# Reshaping a nanobody against a HicA toxin

The target is the type II toxin-antitoxin system HicA family toxin from Piscirickettsia salmonis.

Target sequence: MWFLLLSDKLDYNINIVTELMPISGKSVIRQLEKYGWKHTRTSGSHHIMKKQGLPPISVPVHANRDLGRGILKKIEKATGVTFE

Starting nanobody, numbered sequentially along its chain: QVQLVESGGGLVQAGGSLRLSCTASGRIDSDYAMAWFRQAPGKEREFLATVDLADGETYYMDSVKGRFTISRDKGKNTVYLQMDSLKPEDTAVYYCTASDLRTVFDYYWGQGTQVTVSS

All structures and binding effects here are computed predictions, untested by experiment.

## The CDR2 and CDR3 loops

The first candidate carries E57D/S99Q. Binder E57 forms a salt bridge with target K50, while S99 has no steady partner. Were the binder to take on both, predicted binding would improve. The shorter D57 keeps the bridge and Q99 grazes target P56; either could contribute. This candidate becomes the template, the best design so far, on which further substitutions are made.

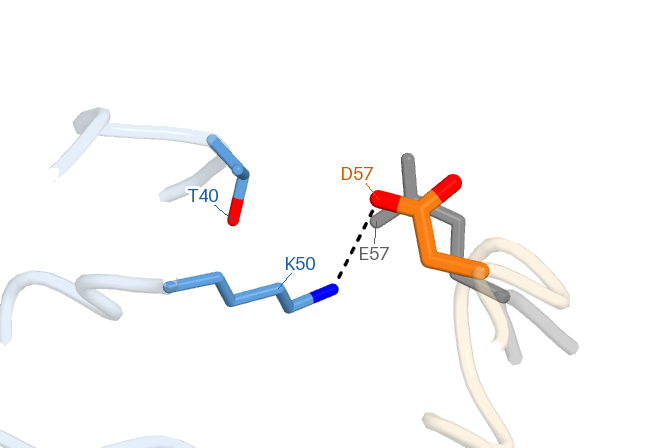
E57D near target T40 and K50, with the old side chain gray, the new one orange and target residues blue. In every panel, a dashed line is a polar contact in that particular model; the text goes by what most predictions agree on, which may be fewer bonds.

Y59K/L101G replaces a tyrosine resting against target K50, K51 and Q52, and a leucine against target I48 and P56. The binder is now predicted to bind far less readily, with no reliable placement. Glycine probably sacrifices nonpolar contact, and lysine may repel the target's lysines.

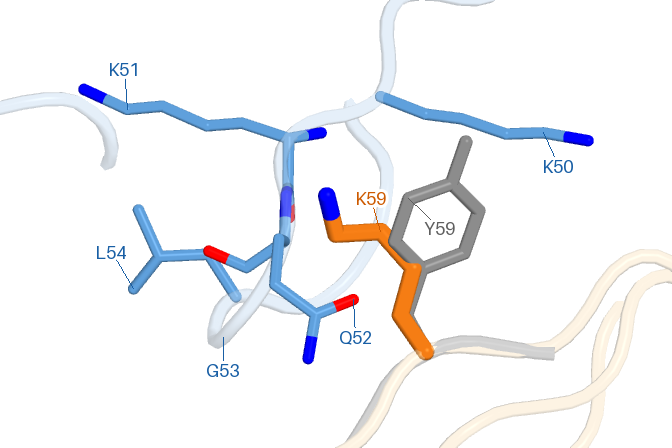
Y59K overlaid on the template's pose, beside target K50 through L54.

In T50M/D55Q/D57Q, the original threonine touches target P56 and both aspartates pair with target K50. This candidate is expected to engage far less tightly than the template. Its position is uncertain, but lost charge attraction or crowding by methionine could be responsible.

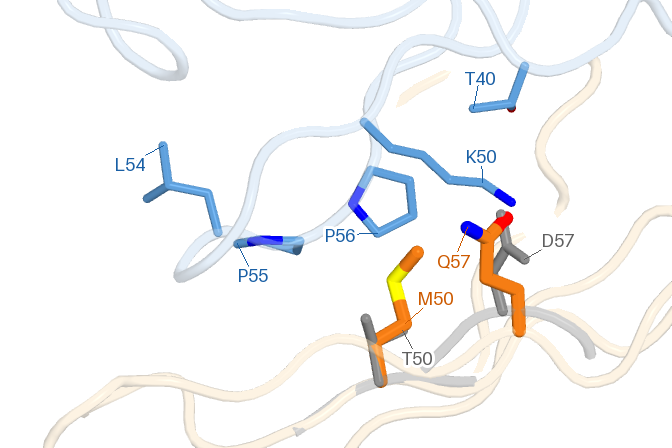
D57Q and T50M overlaid on the template's pose, near target K50 and P56.

L101R/T103S/F105L alters CDR3, where L101 and T103 make backbone hydrogen bonds to target S58 and F105 lies against target K74 and I75. Relative to the template, the modeled interaction is much weaker. No dependable complex emerges; one plausible cost is placing charged arginine beside the target's nonpolar I48 and P56.

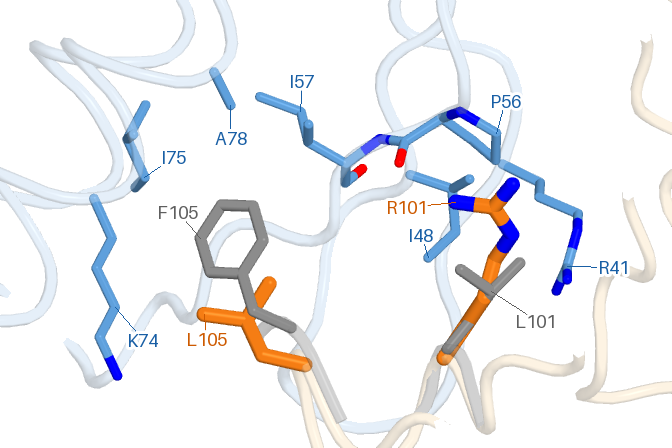
L101R and F105L overlaid on the template's pose, near target I48, P56, K74 and I75.

D55G/Y59P changes an aspartate paired with target K50 and the tyrosine along the adjoining target loop. Adopting both would bring a large predicted loss of binding. The new residues only skim the target, binder D57 loses its salt bridge, and V104 leaves target P60. Flexible glycine and constrained proline may together distort CDR2.

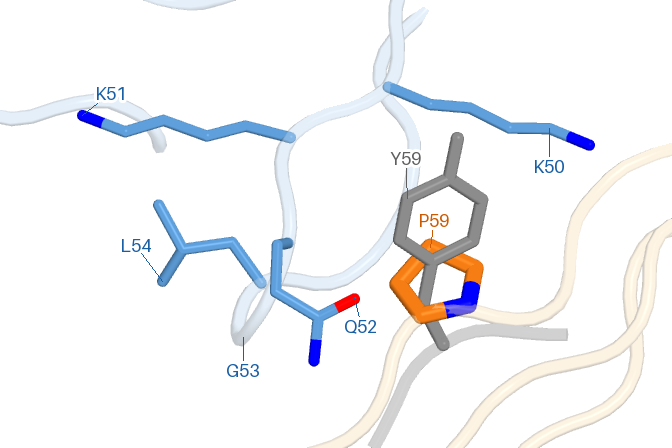
Y59P beside target K50 through L54.

R102K/Y107I replaces an arginine whose backbone bonds to target H46 and a tyrosine brushing target P55 and P56. The binder now binds far less readily in the model. K102 keeps the bond and adds contact with target S43, while I107 has no steady partner. These modest changes do not explain so large a drop.

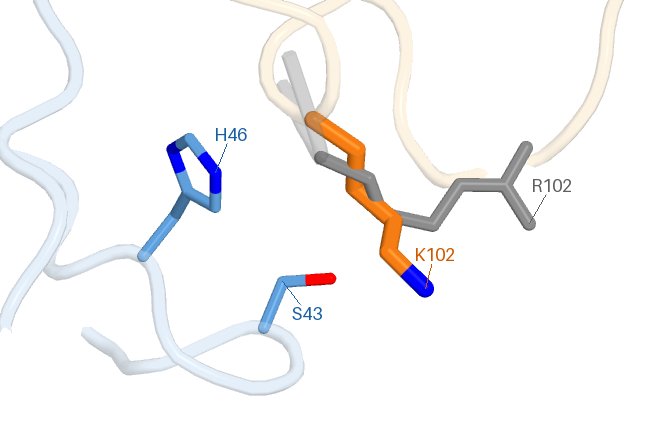
R102K beside target S43 and H46.

A54I/Y59A/V104T touches separate patches: A54 meets target R41, Y59 covers target K50 through Q52, and V104 meets target P60 and I71. This candidate is predicted to engage more tightly than the template, and replaces it.

I54 still meets target R41, A59 retains target Q52, and T104 hydrogen-bonds to the backbone of target S58. The backbone bond to target Q52 passes from binder Y60 to T58. Threonine resembles valine but adds a hydroxyl, which may suit the target strand, although its contribution is not isolated.

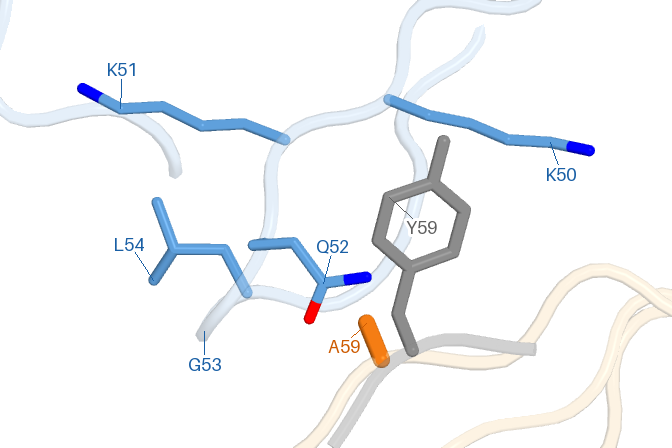
Y59A beside target K50 through L54.

## Around target R41 and K50

D52N/T103E/Y107N replaces an aspartate bridging target R41 and K50, plus two lightly contacting CDR3 residues. Relative to the new template, the computed interaction is far weaker, with no settled geometry. Asparagine keeps aspartate's size without its charge, so lost salt bridges are a likely factor.

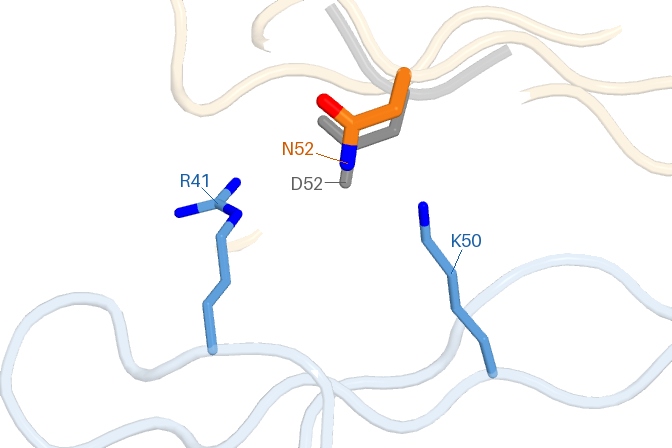
D52N beside target R41 and K50.

A33V/D52T/I54V changes that aspartate again, along with A33 against target P56 and I54 against target R41. Taking these on would sharply reduce predicted binding. The binder cannot be placed reliably. Threonine cannot form the salt bridges, though the valines may also matter.

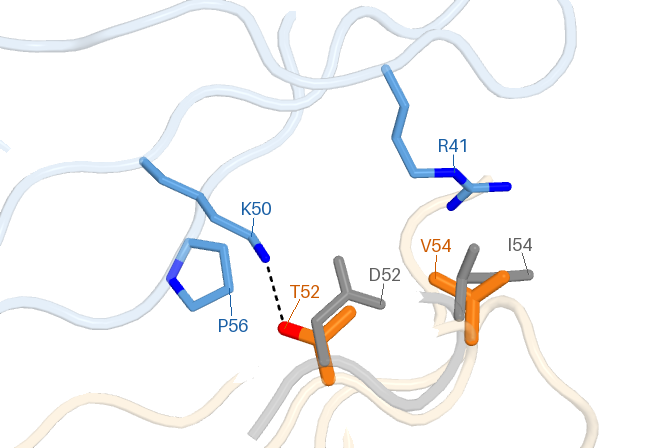
D52T and I54V near target R41, K50 and P56.

D31T/D52F replaces two partners of target R41, one of which, D31, also hydrogen-bonds to target S43. The binder is now expected to bind far less readily. Its contacts are unresolved, but a bulky, uncharged ring seems a poor match for this basic patch.

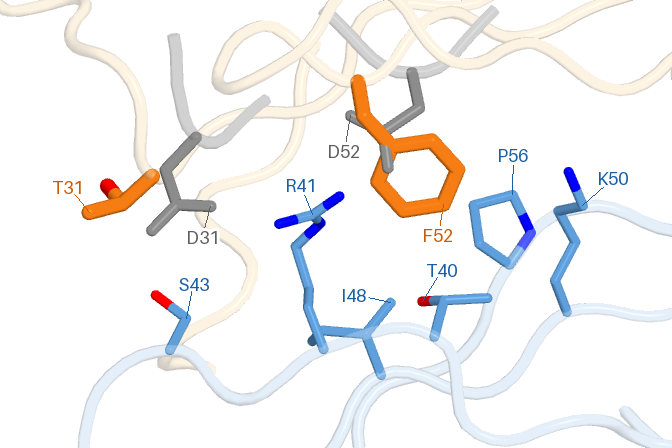
D52F and D31T near target R41, S43 and K50.

## The target helix and the basic patch

D52S/T58I/F105L alters the bridging aspartate, the threonine bonded to target Q52, and the phenylalanine against target helix residues K74, I75 and A78. This candidate engages far less tightly than the template in the prediction, which offers no trustworthy arrangement. The missing charge at binder position 52 is again a suspect.

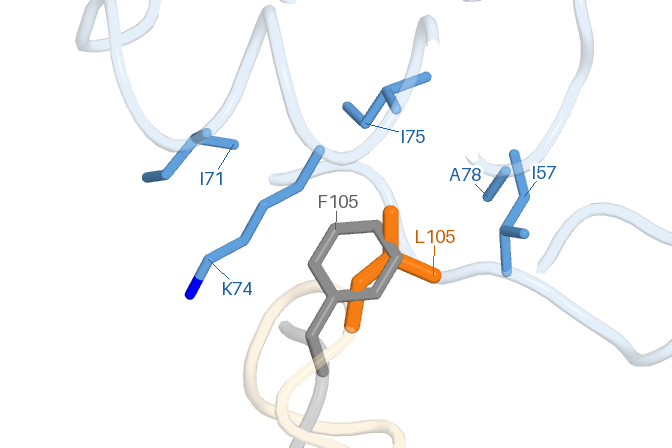
F105L among target I57, I71, K74, I75 and A78.

D31H/F105L pairs the same helix-facing substitution with a change to the aspartate contacting target R41 and S43. Relative to the template, the predicted interaction is stronger, and both substitutions carry forward.

H31 only brushes target S43, so the D31 salt bridge appears dispensable. L105 keeps the helix contacts, T104 now reaches target I71 and I75, and binder D106 gains a salt bridge with target K74. The smaller leucine may let CDR3 settle closer, though H31 could contribute. The earlier losses involving F105L therefore probably reflect its companions or the different template.

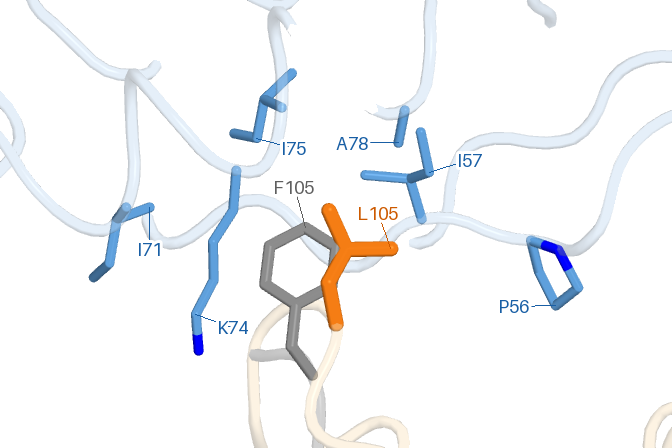
F105L near target P56, I57, I71, K74, I75 and A78.

D55W/Y107I replaces an aspartate now bridging target R41 and K50, and a tyrosine grazing target P55. With both, modeled binding would fall steeply. No clear binding position results; tryptophan removes a charge and may crowd the patch, but Y107I has also accompanied a loss before.

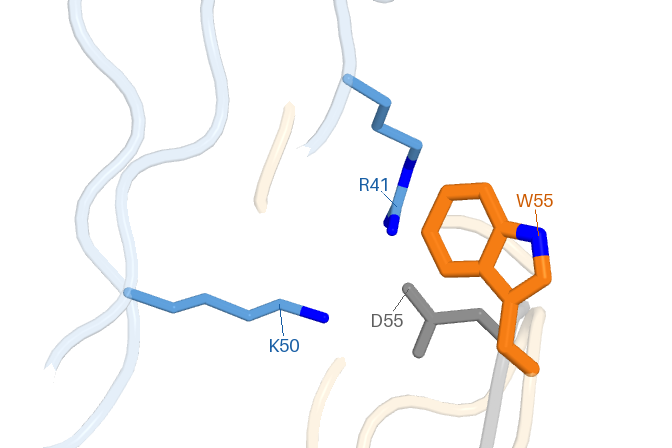
D55W overlaid on the template's pose, beside target R41 and K50.

D52N/D55M changes both aspartates shared by target R41 and K50. The binder now binds far less readily in the calculation, and its placement is doubtful. With only these acids altered, this is the clearest suggestion that their charge matters, at least jointly.

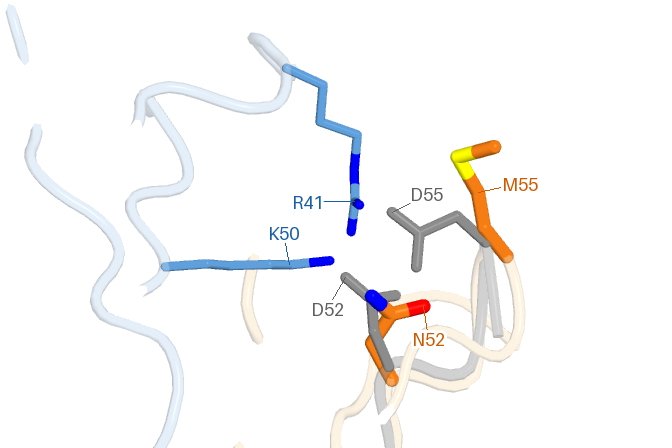
D52N and D55M overlaid on the template's pose, beside target R41 and K50.

In H31S/A59I/L105V, the old residues respectively brush target S43, meet target Q52 and rest on the helix. This candidate is predicted to engage less tightly than the template. S31 has no steady partner, I59 adds target K50 and G53, and V105 trades target I75 for I57. Binder A33 and L101 both lose target P56, and Y60 loses a backbone bond to target G53. The resized side chains may shift the binder, gaining local contacts at the expense of others.

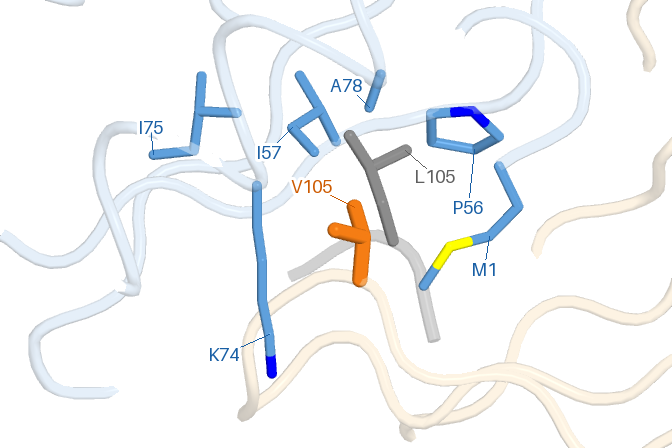
L105V near target I57, K74, I75 and A78.

D52R/L105F reverses a charge facing target R41 and K50 and restores phenylalanine at the helix contact. Relative to the template, the expected interaction is much weaker, with no credible docking. Since phenylalanine was accommodated earlier, repulsion of arginine is the likelier cause.

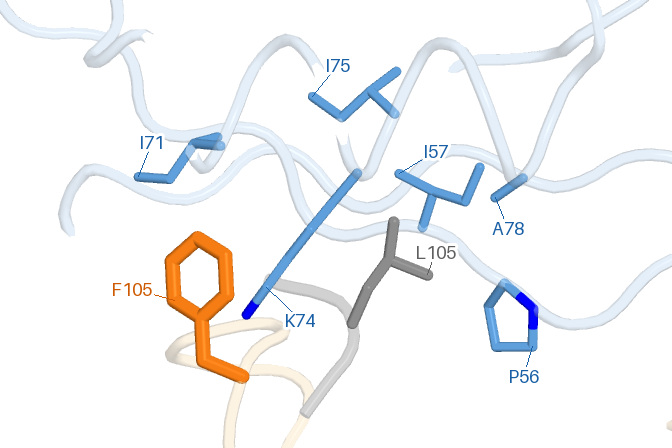
L105F overlaid on the template's pose, near target I71, K74, I75 and A78.

T50W/D52Q/D55Q replaces the threonine against target P56 and both acids bridging target R41 and K50. Were the binder to adopt them, predicted binding would drop greatly. The complex is poorly defined; neutral glutamines probably forfeit the attraction, and tryptophan may not fit.

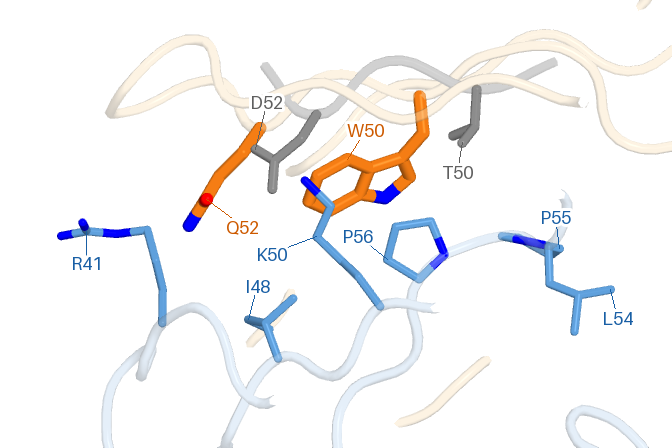
T50W and D52Q near target R41, K50 and P56.

## The whole interface

The best design carries D31H/A54I/E57D/Y59A/S99Q/V104T/F105L and is predicted to bind far better than the starting nanobody, with a confidently modeled interface.

Final sequence: QVQLVESGGGLVQAGGSLRLSCTASGRIDSHYAMAWFRQAPGKEREFLATVDLIDGDTAYMDSVKGRFTISRDKGKNTVYLQMDSLKPEDTAVYYCTAQDLRTTLDYYWGQGTQVTVSS

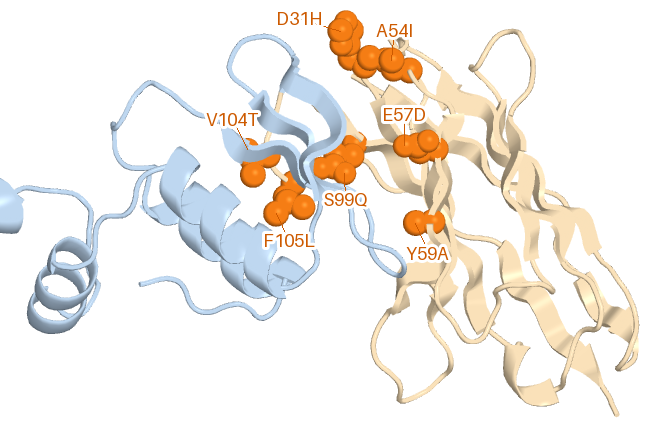
The final complex, with the target pale blue, the binder pale orange and side chains that differ from the start as orange spheres.

The predictions favor an acidic CDR2, with binder D52 and D55 facing target R41 and K50, and D57 also pairing with that lysine. Every candidate replacing D52 or D55 fares far worse, although none changes either alone.

Around target P56, they favor keeping compact A33 and T50 and nonpolar L101, with Q99 bonding to the target backbone and framework F47 covering target G53 through P55. Alanine suffices at binder position 59. Toward the helix, the favored combination is a hydroxyl-bearing T104 that also bonds to target S58, a medium-sized hydrophobic L105, and acidic D106 opposite target K74.

The predictions chiefly argue against neutralizing or reversing the CDR2 charges. More tentatively, because the substitutions come in groups, they disfavor bulk at binder position 50, lysine or proline at 59, glycine or arginine at 101, valine at 105, and replacing Y107.